# Designing a minibinder against biotin carboxyl carrier protein

A lysine in an Ala-Met-Lys turn carries the biotin of our target, the biotin carboxyl carrier protein of bacterial acetyl-CoA carboxylase. None of the binders here has been made or assayed, so every structure and binding effect is a prediction.

Target sequence: MDEGGLTEIEYETEDARIRLSRQAASAVVAAPAPGVTPAAAPPSSASASETTPEADADEGLFIFTAPMVGTFYRAAGPESDNYVEVGDSVNDESVLCILEAMKVMNEIKAECSGEITAILVKNGDPVEYGQPLFKLRQS

Starting binder, 84 residues: GSSSSRDRKLYEYRQIKFQLLAELEYLLERLENPEEYKGYPGGKISPKEIKKRMKFFLRIMKRMLKENDDEELKKAYKKYKKAV

Here is the predicted structure of the unmutated complex.
């Protein structure tokens, strides 16, 4: 009645056949956790570090940084319109903001073409050299 | 070269130091003469706001002093810290 010496081997083969099917198609995907556990992916910066599937994060995005220290202003004066808003298109000659330093109002030009996607500082905020001011999508 | 990285760091340090000292002196002058600056971008700003800006730049100075033994910067830090 019993398949004598073949019982264990054949059943393991059938189990192995199931595992091989997973290894060949699905199990390989489950095995890529040797160094990375994606369970922490939702809150982790790891998704930001290499998974920049967001087109905004990698393609055309540019962080415009402060070329000098000073105080950030979005307009030439309190009665003036802001130089740029989120969604505005800019070019090389477009003034993005004022950095006021040493009694001088320095007009800061984009020196690139693109669209403002974010303004990272508030009107009247002090800024340091190299501080991110704008995010742009360069064109 | 072996010294080109240090030369670039020294140049950047001097530029940032100059900008911080000049800006802090400007803010101190503005703190002492508020009526002379009421027409500037951002309008008249309160002494509290001026001190807030000075504290921002003083924090940067303190960070630089941790990495550099600079007597001029140290004296300036104490001067402007006292004003805030």
């Amino acid at each position: 009645m019993d398949e004598g010496g073949l019982t264990e081997i054949e059943y393991e083969t059938e189990d192995a056949r199931i595992r091989l099917s997973r290894q060949a198609a699905s199990a390989v995907v489950a095995a890529p956790a040797p160094g990375v556990t994606p369970a922490a992916a939702p809150p982790s910066s790891a998704s930001a570090s290499e998974t920049t599937p967001e087109a905004d994060a990698d393609e055309g995005l540019f962080i415009f940084t402060a070329p000098m220290v000073g105080t950030f202003y979005r307009a030439a004066g309190p009665e003036s319109d802001n130089y740029v808003e989120v969604g505005d298109s800019v070019n090389d000659e477009s003034v993005l903001c004022i950095l006021e330093a040493m009694k001088v109002m320095n007009e800061i030009k984009a020196e690139c073409s693109g669209e403002i996607t974010a303004i990272l500082v508030k009107n009247g905020d002090p800024v340091e050299y190299g501080q991110p001011l704008f995010k742009l999508r360069q064109s | 070269g072996s010294s080109s990285s240090r030369d670039r760091k020294l140049y950047e340090y001097r530029q940032i130091k100059f900008q911080l000292l000049a800006e802090l002196e400007y803010l101190l002058e503005r703190l002492e003469n508020p009526e002379e600056y009421k027409g500037y971008p951002g309008g008249k700003i309160s002494p509290k706001e001026i001190k807030k800006r000075m504290k921002f730049f003083l924090r940067i100075m303190k960070r630089m002093l941790k990495e550099n033994d600079d007597e001029e910067l140290k004296k300036a830090y104490k001067k402007y810290k006292k004003a805030v």

The binder's helix 1 runs from target Tyr129 past Val69 to the turn holding Met102 and Lys103. A binder loop reaches target Tyr73 and Met105, while helix 2 covers target Gly124 through Glu128. Each design mutates the running best and replaces it only on a predicted gain.

## 1. F57L

Can leucine stand in for phenylalanine in helix 2? It is predicted to bind worse. Binder Phe57 rests against target Val69, Gly70 and Pro126, whereas the mutant cannot be placed reliably. A broad ring probably covers this patch better than a smaller, branched side chain.

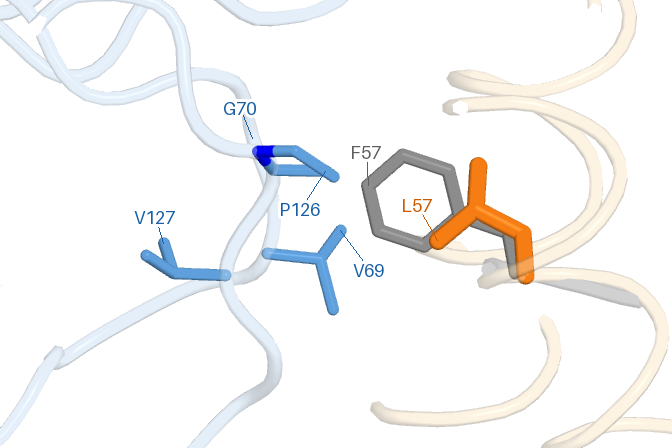
F57L near target Val69, Gly70 and Pro126, with the old side chain gray, the new one orange and target residues blue. Throughout, dashed lines are the polar contacts of just the one model drawn; the text goes by what most predictions agree on, which may be fewer bonds.

## 2. P41S+G43N+F56K+R63I

What follows from changing the loop and helix 2 together? A large predicted loss, with no dependable pose. Binder Pro41 originally meets target Tyr73 and Met105, Phe56 covers target Pro126 through Glu128, and Arg63 pairs with that glutamate. Gly43 has no steady contact. This design cannot show which mutation matters most.

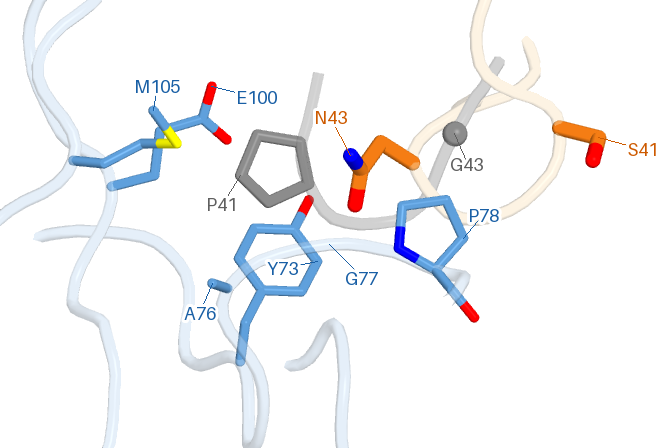
P41S and G43N near target Tyr73, Pro78 and Met105.

## 3. G42M

What if a loop glycine becomes methionine? The predicted effect is positive, making this the running best. Binder Gly42 only grazes target Tyr73, but Met42 nestles against Tyr73, Ala76, Gly77 and Met105. Its flexible, nonpolar chain plausibly fills unused space.

As the pose shifts, binder Tyr40 gains a hydrogen bond to target Glu100. Binder Glu29 loses its salt bridge with target Lys103, and binder Pro41 leaves target Tyr73.

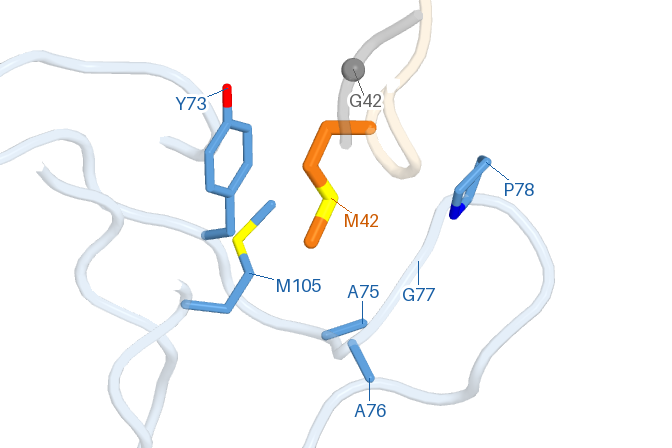
G42M beside target Tyr73, Ala76, Gly77 and Met105.

## 4. R14L

Does trading a helix 1 arginine for leucine matter? Predicted binding is essentially unchanged, so the running best stays. Binder Arg14 merely brushes target Thr7, and leucine finds no steady partner, suggesting a peripheral position. The pose moves, and binder Tyr26 stops packing against target Glu100.

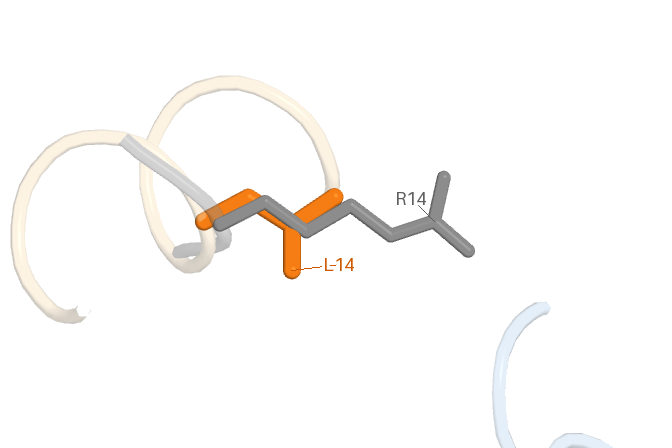
R14L, with no target residue close enough to be drawn.

## 5. A22W+Y26W+Y40H+P41V

How do two tryptophans in helix 1 and two loop mutations fare? Together they bring a predicted loss. Binder Tyr26 hydrogen-bonds to target Glu100 and lies against Met102 and Lys103, but tryptophan keeps only Lys103. Binder His40 still bonds to target Glu100 but lacks tyrosine's packing there and on Met105.

Binder Trp22 touches target Met102, as alanine does, and binder Val41 gains target Met105. Poorer coverage around target Glu100 may outweigh that addition.

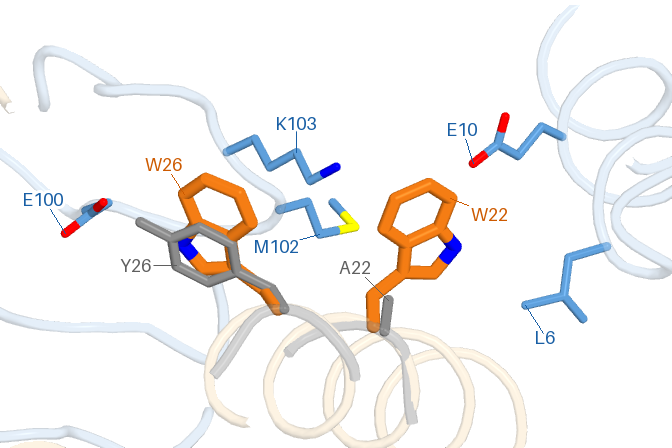
Y26W and A22W near target Glu100, Met102 and Lys103.

## 6. E12Y+K38E+M42G+E71P

What happens when the loop glycine returns alongside three other mutations? The design is predicted to bind far worse. Binder Gly42 gives up methionine's packing and just skims target Tyr73. Binder position 12 stays marginal at target Tyr129, while 38 and 71 make no steady contact. Losing methionine probably hurts, though proline could also disrupt helix 3.

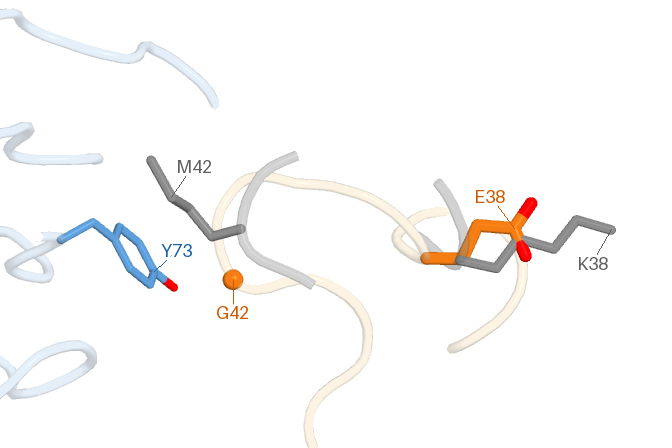
M42G and K38E, with target Tyr73.

## 7. R8L+L20A+E49R+F56L

How does this set, spread over helices 1 and 2, compare? The predicted effect is strongly negative, and no reliable pose emerges. The mutations shrink binder Leu20, which touches target Val69, and Phe56, which covers target Pro126 through Glu128. They also remove binder Arg8's hydrogen bond to target Ser21 and reverse a charge near target Gly124. Their shares cannot be separated.

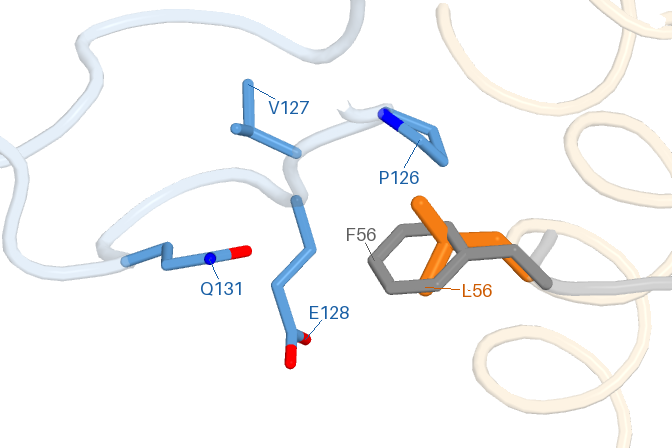
F56L near target Pro126, Val127 and Glu128.

## 8. F56K

What does lysine alone do at this helix 2 position? It causes a large predicted loss and leaves the pose uncertain. Lysine might seem a good partner for target Glu128, but binder Phe56 spreads across target Pro126, Val127 and Glu128. A slender, charged chain is unlikely to reproduce that coverage. This mutation could account for much of design 2's result.

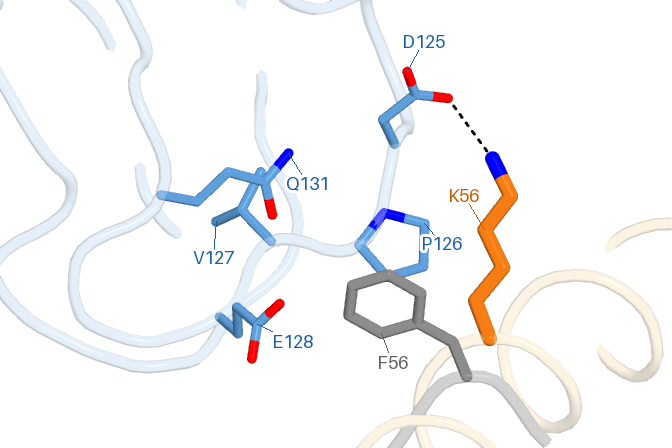
F56K beside target Asp125, Pro126, Val127 and Glu128.

## 9. I60W

Does a larger side chain suit the next turn of helix 2? Tryptophan is predicted to bind much worse. Binder Ile60 rests on target Glu128. Trp60 also hydrogen-bonds to it and reaches target Val69 and Tyr129, while the shifted pose restores binder Glu29's salt bridge with target Lys103. These added contacts do not explain the loss, though the bulky ring may strain the fit.

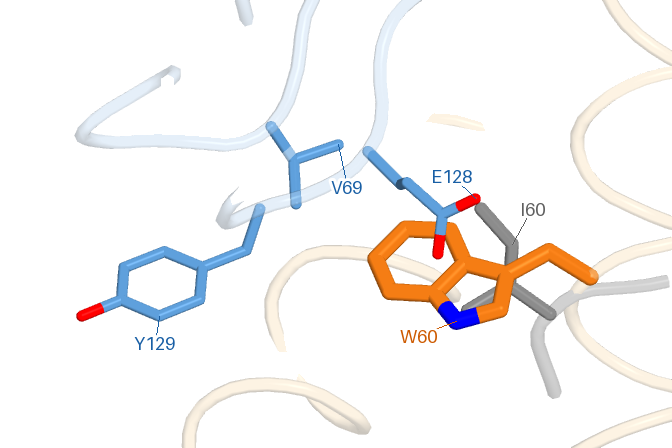
I60W beside target Val69, Glu128 and Tyr129.

## 10. Y11M+Y26V+F56A+I60W

What if that tryptophan comes with two smaller residues and a methionine? The predicted loss is large. Binder Trp60 now lies over target Pro126 through Glu128, much as phenylalanine did, while binder Ala56 retains only Pro126. Binder Val26 keeps target Lys103 but loses Glu100 and Met102, and binder position 11 remains out of contact. Tryptophan apparently cannot compensate for the missing rings.

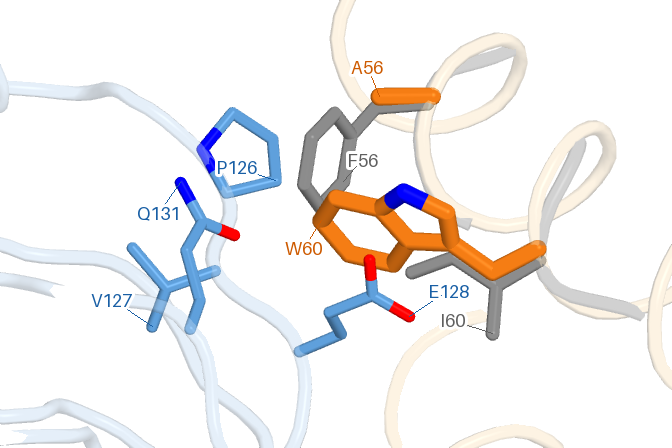
I60W and F56A near target Pro126, Val127 and Glu128.

## 11. Y11M+K52R

How does the same methionine fare with a lysine-to-arginine swap in helix 2? The pair gives a predicted gain and becomes the running best. Binder Lys52 has no steady partner, but Arg52 forms a salt bridge with target Asp125 and a hydrogen bond to the Gly124 backbone. Arginine's longer reach and forked tip suit that arrangement. It is the likelier contributor, since binder position 11 stays off the interface, but neither mutation is isolated.

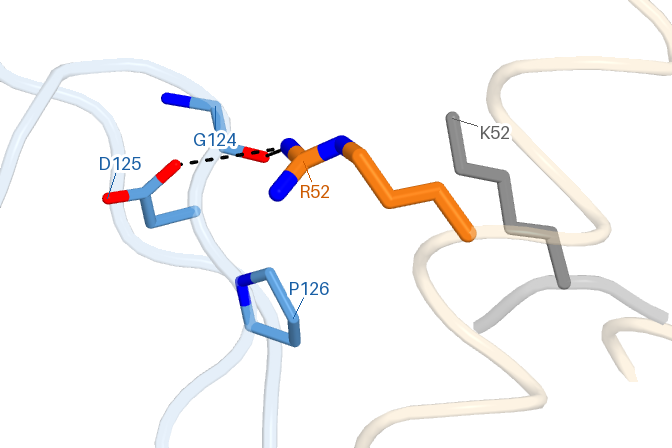
K52R beside target Gly124, Asp125 and Pro126.

## 12. E12L+L20H+Y26F+F56L

What comes of three helix 1 mutations plus leucine at position 56? A steep predicted loss. Binder Phe26 lacks the hydroxyl for bonding to target Glu100 and keeps only Lys103, while binder Leu56 holds only target Pro126. Binder Gln19 also loses its hydrogen bond to target Val69. These changes seem to outweigh binder Leu12's new packing on target Tyr129. Binder His20 still touches target Val69.

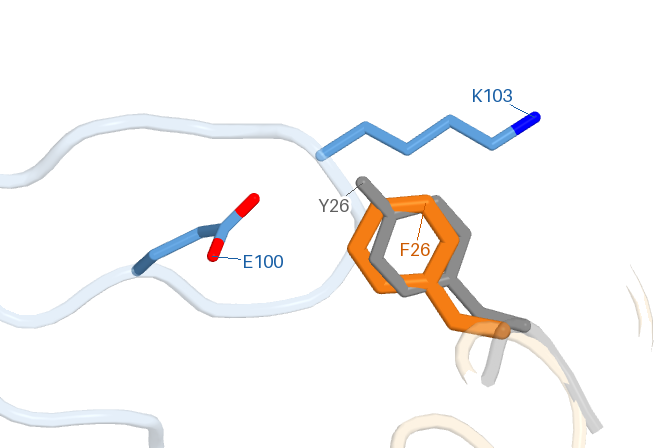
Y26F near target Glu100 and Lys103.

## 13. F56S

Can a small polar residue serve at position 56? Serine is predicted to bind far worse. It touches target Pro126 but misses Val127 and Glu128. Binder Leu20 also leaves target Val69, and binder Tyr26 leaves target Met102, although binder Phe18 gains that methionine. As with lysine, the missing aromatic surface is the likely cause.

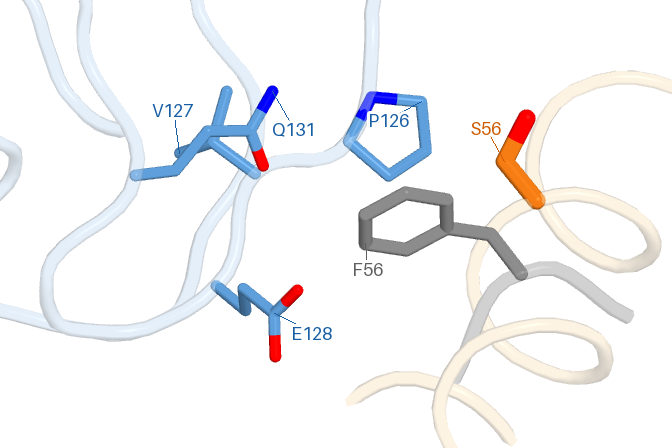
F56S beside target Pro126, Val127 and Glu128.

## 14. R8Q+E12S+Q15R+R52H

What if histidine takes position 52 while early helix 1 changes? The predicted effect is negative. Shorter and usually neutral, binder His52 loses arginine's links to target Gly124 and Asp125. The other mutated positions have faint contacts at most beforehand and no steady ones afterward. This supports a role for binder Arg52 without proving it.

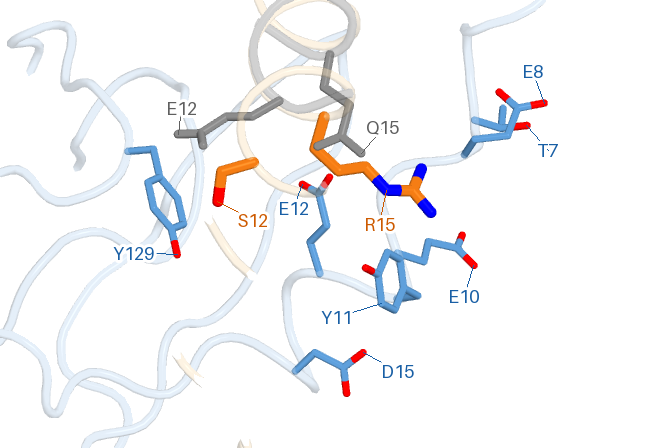
E12S and Q15R near target Glu8, Glu10, Asp15 and Tyr129.

## 15. L20E

How does an acid fare midway along helix 1? It brings a predicted loss. Binder Glu20 touches target Val69 just as leucine does, so the contacts alone give no explanation. A charge beside this nonpolar residue may pay a price for shedding water.

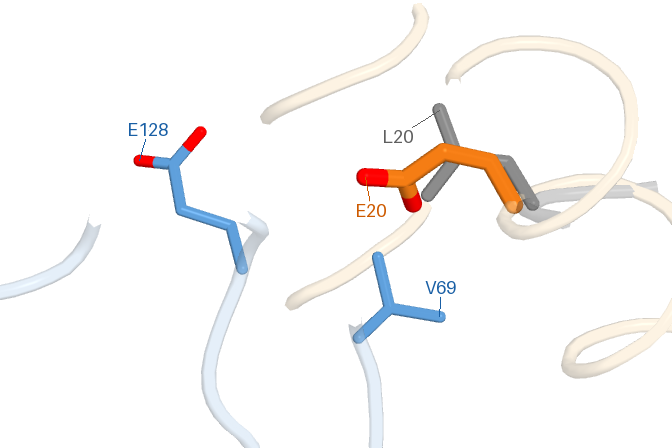
L20E near target Val69 and Glu128.

## 16. Q19K

Can lysine replace the neighboring glutamine? The design is predicted to bind much worse. Binder Gln19 packs against target Val69 and hydrogen-bonds to its backbone, whereas lysine hardly reaches it. Binder Leu20 and Phe57 lose that valine too, suggesting that the neutral amide helps seat both helices.

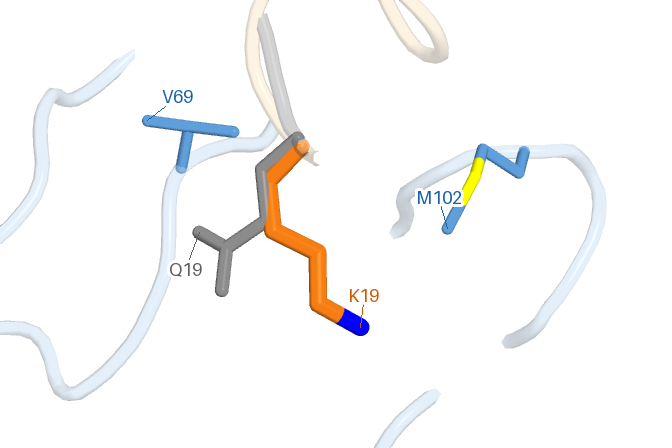
Q19K beside target Val69 and Met102.

## 17. R63K

Are arginine and lysine interchangeable late in helix 2? The swap yields a predicted loss. Binder Arg63 forms a salt bridge with target Glu128, but lysine makes no steady contact in the shifted pose. Reach and shape appear to matter beyond charge.

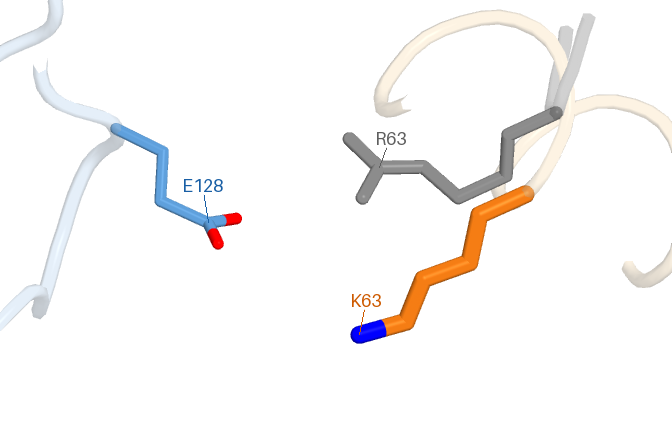
R63K near target Glu128.

## 18. R6E+E12M+A22G+E23N

What do these four helix 1 mutations do together? Their predicted effect is positive, and they enter the running best. Binder Met12 packs against target Tyr129, which glutamate only brushes. Binder Gly22 eases off target Met102, while binder Asn23 keeps target Ala101 but loses Val69 and a hydrogen bond to the Met102 backbone. Binder position 6 stays out of contact.

In the shifted pose, binder Phe18 gains target Met102, binder Arg53 packs against target Gly124, and binder Leu20 leaves target Val69. The new packing may outweigh what is lost, but no single mutation can be credited.

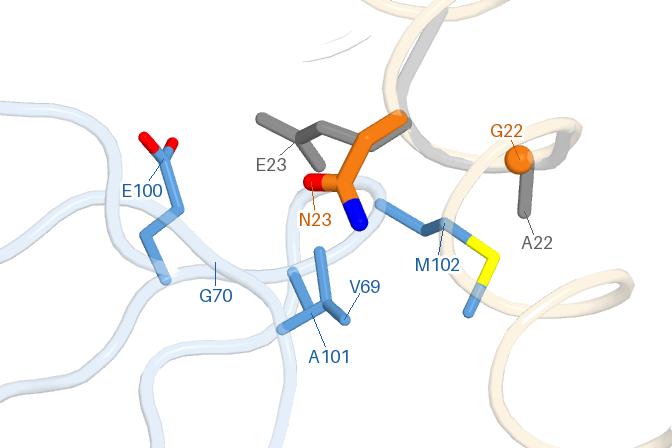
E23N and A22G near target Val69, Ala101 and Met102.

## 19. M12W+R53G+K66S+E67M

What if tryptophan enters helix 1 while helix 2 changes at three positions? The predicted loss is large, with no trustworthy pose. Binder Arg53 lies against target Thr71, Gly124 and Pro126, and hydrogen-bonds to Tyr73 and the Gly124 backbone. Glycine removes that side chain and may loosen the helix, making it the main suspect. Replacing binder Met12 at target Tyr129 could also contribute, while binder positions 66 and 67 have no steady contacts to lose.

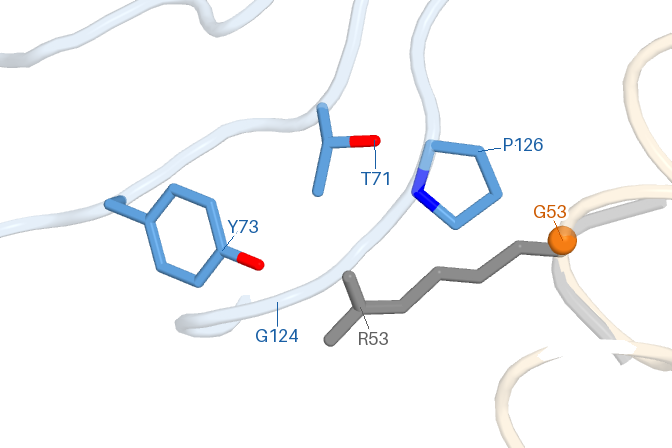
R53G near target Thr71, Tyr73, Gly124 and Pro126.

## What this target wants from a binder

Design 18 is the overall best and is predicted to bind far better than the start, with a confidently modelled interface. It carries R6E+Y11M+E12M+A22G+E23N+G42M+K52R.

Final binder: GSSSSEDRKLMMYRQIKFQLLGNLEYLLERLENPEEYKGYPMGKISPKEIKRRMKFFLRIMKRMLKENDDEELKKAYKKYKKAV

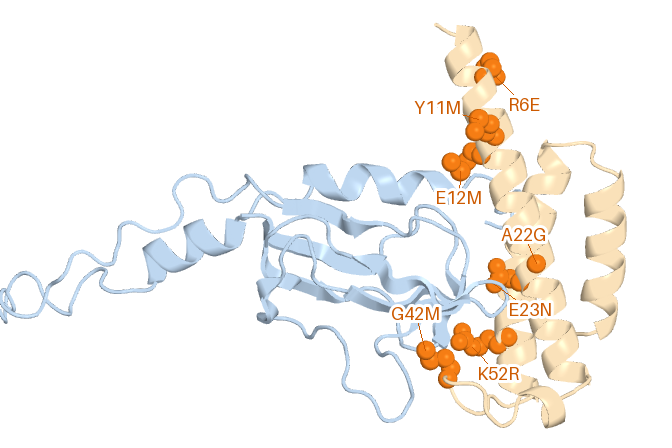
The final complex, with the target pale blue, the binder pale orange and side chains that differ from the start as orange spheres.

The predictions favor phenylalanines at binder positions 56 and 57 around target Pro126, a compact isoleucine at 60, and glutamine at 19 to engage the target Val69 backbone. Methionine at binder position 42 suits the patch by target Tyr73 and Met105. Arginine is preferred at binder position 63, opposite target Glu128.

With less certainty, because the evidence comes from combined mutations, they favor binder arginines at 52 and 53 around target Gly124 and Asp125, tyrosines at 26 and 40 for target Glu100, and methionine at 12 against target Tyr129.

In the binder, the predictions argue against shrinking either phenylalanine, tryptophan at 60, glutamate at 20, and lysine at 19, 56 or 63. Neither extra contacts nor a conserved charge guarantees a predicted gain when the side chain's shape changes.